The target is a DUF1801 domain-containing protein from Devosia sp.

Target sequence: MLNSSARNERFHSDEVAQNYAAWPDEIRHGALELRRLIFAVCGATEGAGKLVETLKWNVPAYLTEKPKSGTTLRVEAQPGAGTYGLFVPCQTSLIEQCRDLYADIFRYEKNRGLIFAPNETLPEPELRHFIAMALTYHLKSRAKQATVV

Starting minibinder: QQQEQGEEEEKVEELQEEEDRLDKEDYREYQKEQEQMDLKMLRILRRMLREMEKSGLEGSREYKAILKEYKKLEEFVRRRRAQQ

None of these binders was made or tested; all structures and binding effects are predictions.

## Design 1

Q: Are D26->E and Y27->Q bad news for binding?

A: No, predicted binding is about the same, so the starting binder remains the template. E26 loses aspartate's salt bridge to target R112. Q27 gives up packing against target V59 and E76 but adds hydrogen bonds to R74 and R112, which may compensate.

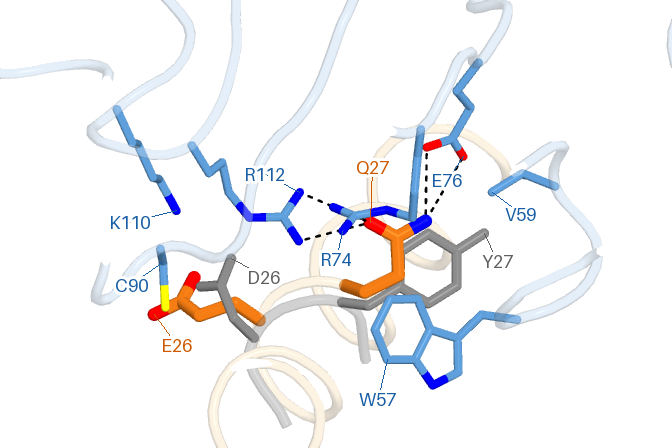
Y27->Q and D26->E near target W57, E76 and R112, with old side chains gray, new ones orange and target residues blue. Dashes in these pictures mark polar contacts in a single prediction; the text follows the consensus of the predictions, so the two can differ.

## Design 2

Q: Would you expect E13->Y, Q16->P, Y27->Q and E33->K to loosen the binder's hold?

A: Yes, the modelled hold loosens, and the binder shifts. P16 loses glutamine's hydrogen bonds to the target backbone at K68 and G70, and proline tends to disrupt helices. K33 replaces salt bridges to target K110 and R112 with a like charge near K110. Either could contribute.

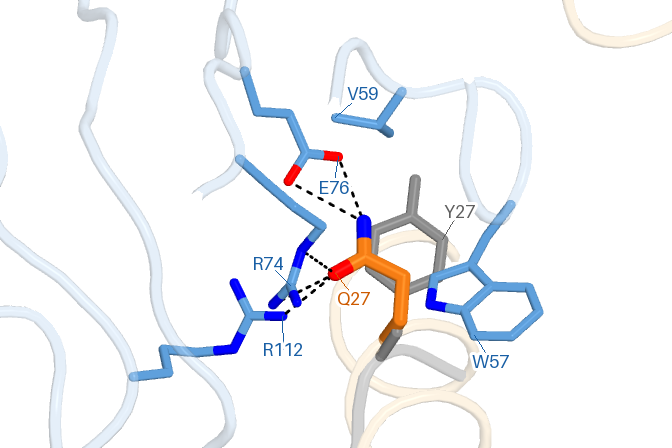
Y27->Q among target W57, R74, E76 and R112.

## Design 3

Q: How do E8->Q and E19->K rate as modifications?

A: Very harmful, the prediction suggests, with no reliable placement of the binder. In the template, E8 pairs with target K140, while E19 hydrogen-bonds to target T71 and H138. Removing both acids and adding a positive charge probably suits this lysine-bearing region poorly.

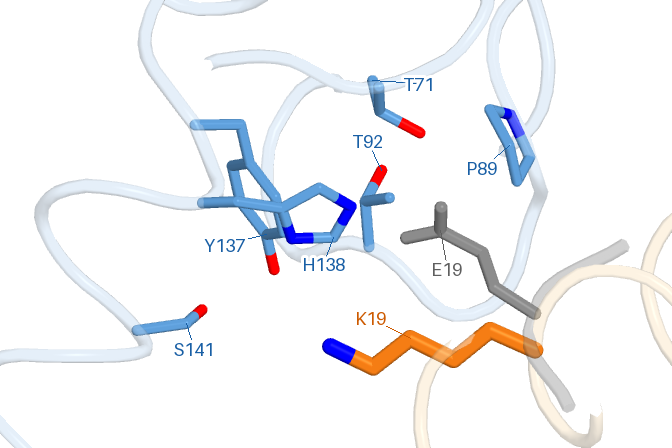
E19->K beside target T71, T92 and H138.

## Design 4

Q: Do Y30->I and Q34->A affect binding?

A: They seem to: predicted binding weakens. I30 still rests against target F87 and R112, but lacks tyrosine's hydrogen bond to Q78 and contact with E109. A34 loses a faint contact with target Q78. This patch may prefer longer side chains with polar tips.

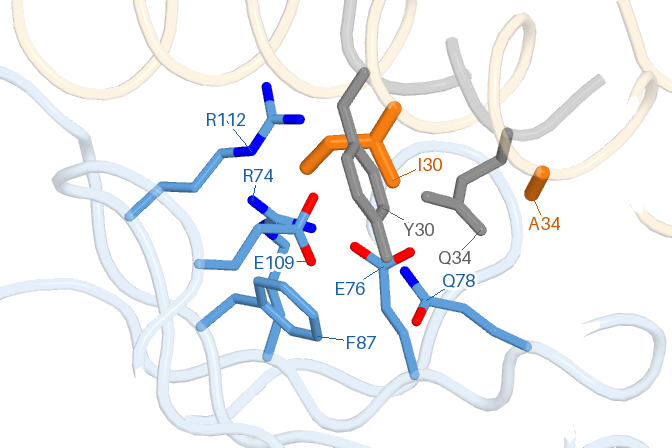
Y30->I and Q34->A near target Q78, F87 and E109.

## Design 5

Q: What do Q16->H, K24->G, D26->W and F76->V do to affinity?

A: They sharply lower predicted affinity, leaving no trustworthy structure to explain why. The edits put at risk Q16's hydrogen bonds to the target backbone, D26's salt bridge to target R112, and packing against target W57 and P79. Glycine may also destabilize the first helix.

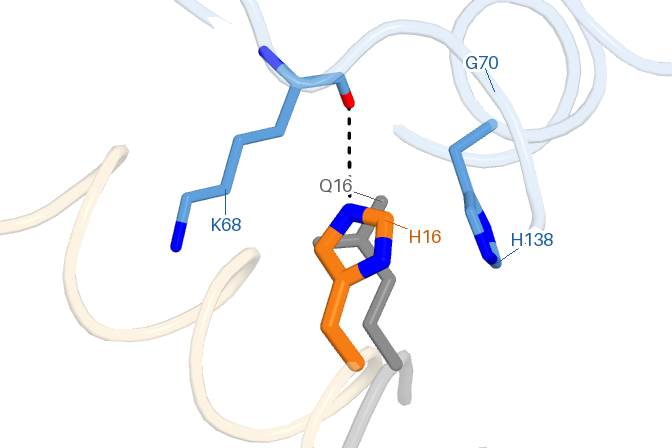
Q16->H beside target K68, G70 and H138.

## Design 6

Q: Does the variant with D23->N and Y27->K hold on more tightly?

A: Seemingly not; its computed grip is far looser and its position uncertain. Asparagine removes the charge that D23 pairs with target R74. Lysine replaces a ring lying against target W57, V59 and E76, and might be repelled by nearby arginines.

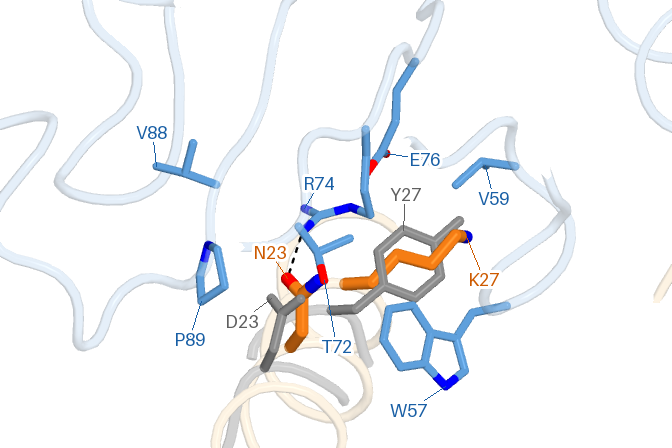
D23->N and Y27->K near target W57, R74 and E76.

## Design 7

Q: Are E13->K, E19->D, E33->L and M37->Y bad news?

A: Yes, predicted binding suffers badly, and no convincing complex emerges. The shorter D19 may not reach target T71 and H138, and L33 cannot form salt bridges to target K110 and R112. Binder E13 and M37 only graze the target, though their replacements could also matter.

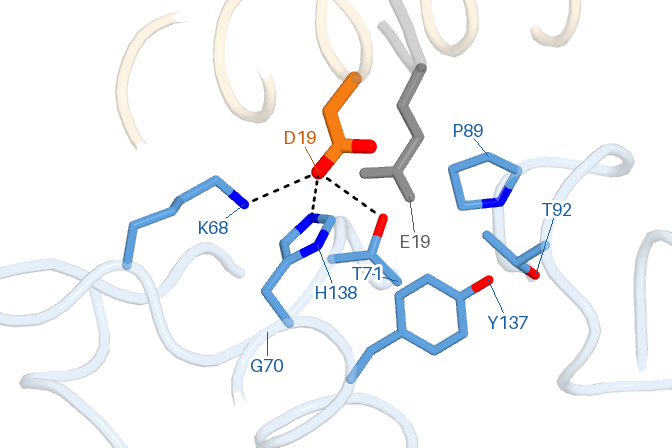
E19->D near target T71, T92 and H138.

## Design 8

Q: Would you expect L73->I and R79->F to loosen the hold?

A: No, the predicted hold tightens, and this becomes the template. On the second helix, R79 only brushes target A22, whereas F79 lies against Q18, N19 and A22. Binder residue 73 moves its contact from target G80 to P79. The ring's broader packing is a plausible cause, though neither edit appears alone.

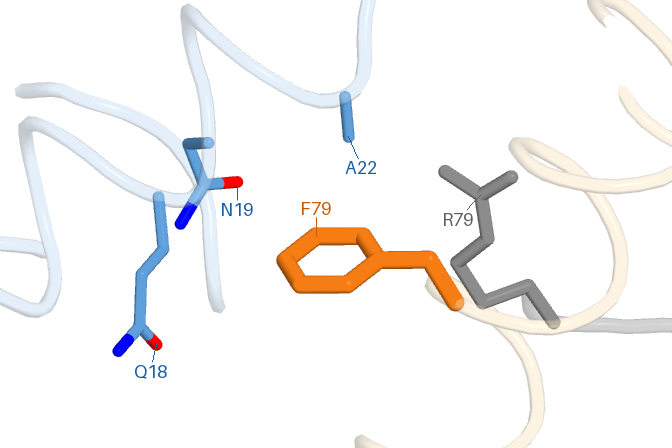
R79->F beside target Q18, N19 and A22.

## Design 9

Q: How would you rate Q5->T, D26->E, I73->L and F76->Y?

A: Beneficial, by prediction, so this is the new template, with leucine restored at 73. The contacts explain little. Y76 covers target A22, W23 and P79 as phenylalanine does, T5 makes no lasting contact, and E26 loses the salt bridge to target R112. Elsewhere, binder Y27 gains packing against target R112, and Q83 a hydrogen bond to target N19.

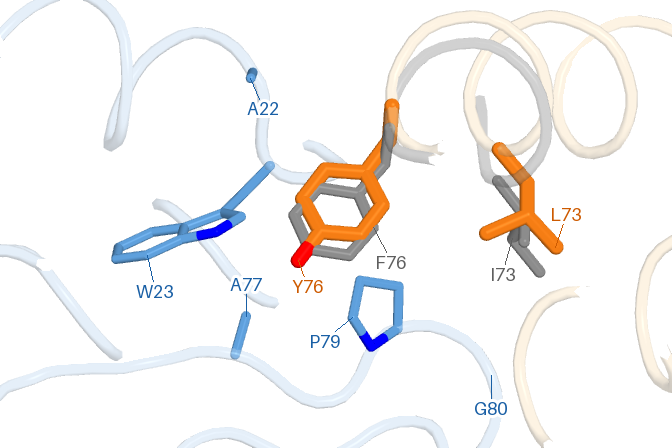
F76->Y and I73->L near target A22, W23 and P79.

## Design 10

Q: Do Y27->L and Y76->M change how the binder binds?

A: Apparently so: computed binding weakens greatly, with no dependable bound arrangement. Template Y27 nestles among target W57, R74, F87 and R112 and hydrogen-bonds to E76, a bond leucine cannot make. M76 removes the ring facing target W23 and P79. Hydrophobicity alone seems insufficient at one or both sites.

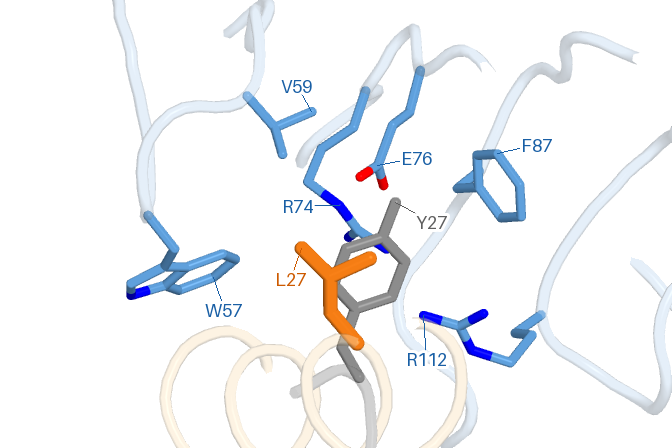
Y27->L among target W57, E76, F87 and R112.

## Design 11

Q: What happens to affinity with E9->Y, Q16->N, D20->H and K72->V?

A: Predicted affinity falls steeply. H20 touches target K56 and W57 but loses aspartate's salt bridge to K56 and hydrogen bond to T72. The other edits remove hydrogen bonds to the target backbone at K68, G70 and A21. A new bond from N16 to target H138 apparently cannot offset these losses.

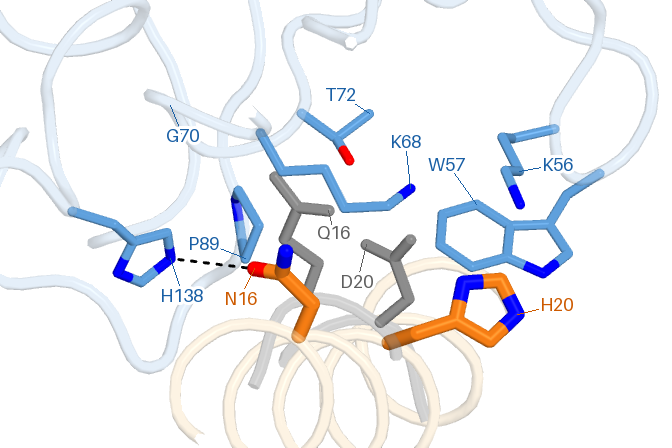
D20->H and Q16->N near target K56, T72 and H138.

## Design 12

Q: Does the variant with E8->Y and Q16->D grip more tightly?

A: Seemingly not; its modelled grip loosens. Y8 trades a salt bridge with target K140 for a hydrogen bond to H138's backbone. D16 pairs with target K68 but leaves G70 and H138. Binder E19 and D20 also lose hydrogen bonds, suggesting a disturbed polar network.

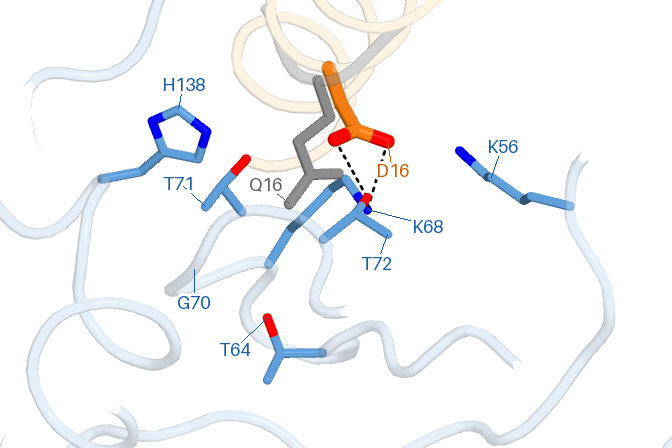
Q16->D near target K68, G70 and H138.

## Design 13

Q: Do R28->Q and K72->E spell trouble for binding?

A: No, predicted binding rises, and both edits enter the template. E72 keeps contact with target P24 and moves its backbone hydrogen bond from target A21 to D25. That puts two acids close together, but binder K68 gains a salt bridge to D25, perhaps compensating. Residue 28 only skims target W57 either way.

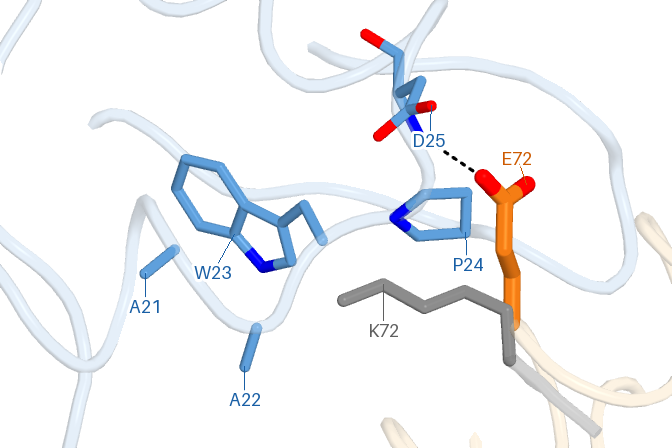
K72->E beside target A21, P24 and D25.

## Design 14

Q: Would you expect D23->V and K24->V to loosen the hold?

A: Yes, it loosens in the model. Both valines touch target W57, but V23 loses the salt bridge to target R74 and the hydrogen bond to C90's backbone. Binder Y27 and Y30 also lose contact with target F87. Nonpolar packing seems a poor substitute here.

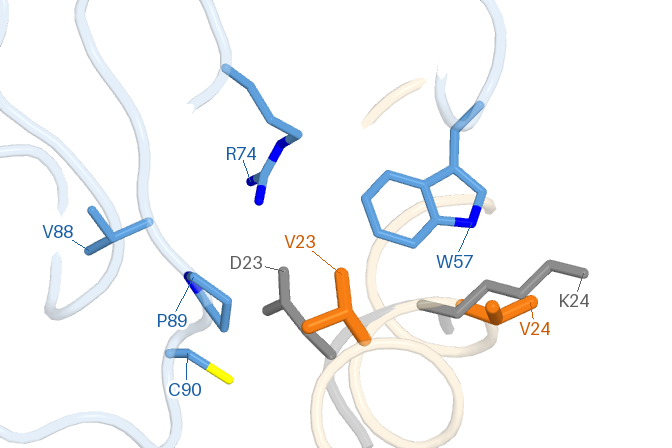
D23->V and K24->V near target W57, R74 and C90.

## Design 15

Q: How do E9->G, L22->E, D38->N and F79->M rate?

A: Strongly harmful to expected binding. M79 reaches only target A22, giving up Q18 and N19, and G9 loses target K68. Binder E22 and N38 retain their positions' contacts. Reduced packing and a helix-weakening glycine may share responsibility.

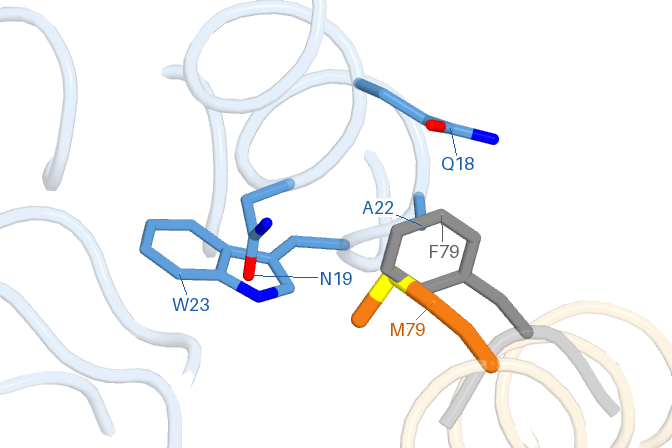
F79->M beside target Q18, N19 and A22.

## Design 16

Q: Do V12->E and Q83->N affect binding?

A: They don't appear to: predicted binding is similar, and the template stays. E12 adds hydrogen bonds to the target backbone at K66 and K68 but leaves H138. N83 loses the hydrogen bond to target N19, while its backbone bonds to target N58. These exchanges may cancel out.

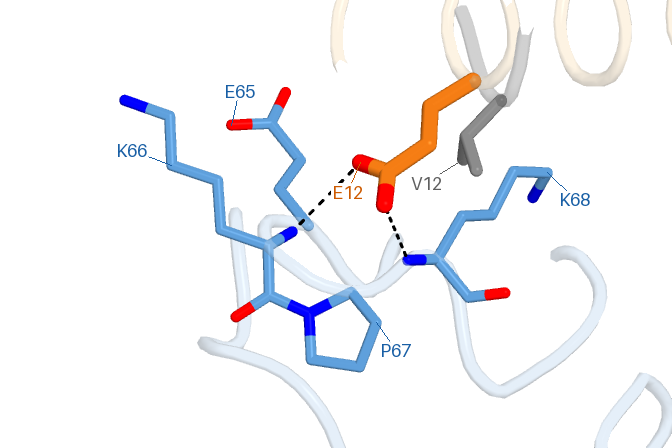
V12->E near target K66, P67 and K68, with the old binder overlaid on the new pose.

## What the predictions favor

Design 13 is the best overall, with far better predicted binding than the start. It carries Q5->T, D26->E, R28->Q, K72->E, F76->Y and R79->F.

Final sequence: QQQETGEEEEKVEELQEEEDRLDKEEYQEYQKEQEQMDLKMLRILRRMLREMEKSGLEGSREYKAILKEYKELEEYVRFRRAQQ

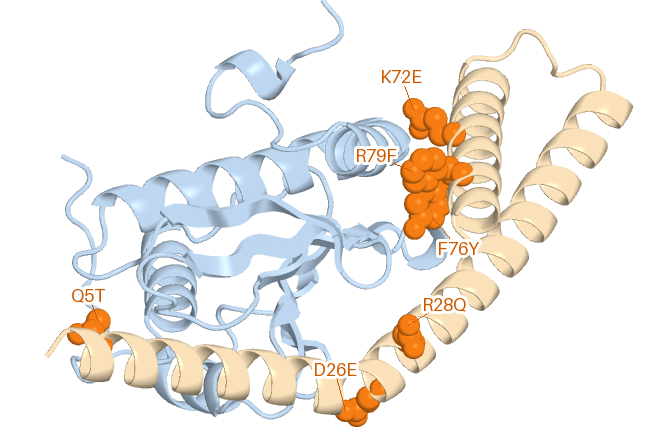
The final complex, with the target pale blue, the binder pale orange and side chains that differ from the start as orange spheres.

Because the edits come in groups, preferences at single positions are inferences. On the binder's first helix, the predictions favor precisely placed polar groups: Q16 for target G70 and H138, and the acids E19 for target T71 and H138, D20 for target K56, and D23 for target R74. Tyrosines at 27 and 30 cover the target patch around W57, F87 and R112. Position 27 seems to need a neutral hydrogen-bonding partner for target E76, since glutamine can also be tolerated.

On the second helix, the predictions favor aromatic rings at 76 and 79, against target Q18, N19, A22, W23 and P79, with binder E72 and K68 meeting target D25. They argue against removing the central acids, replacing the interface rings with aliphatic side chains, or putting proline or glycine into the first helix's binding face.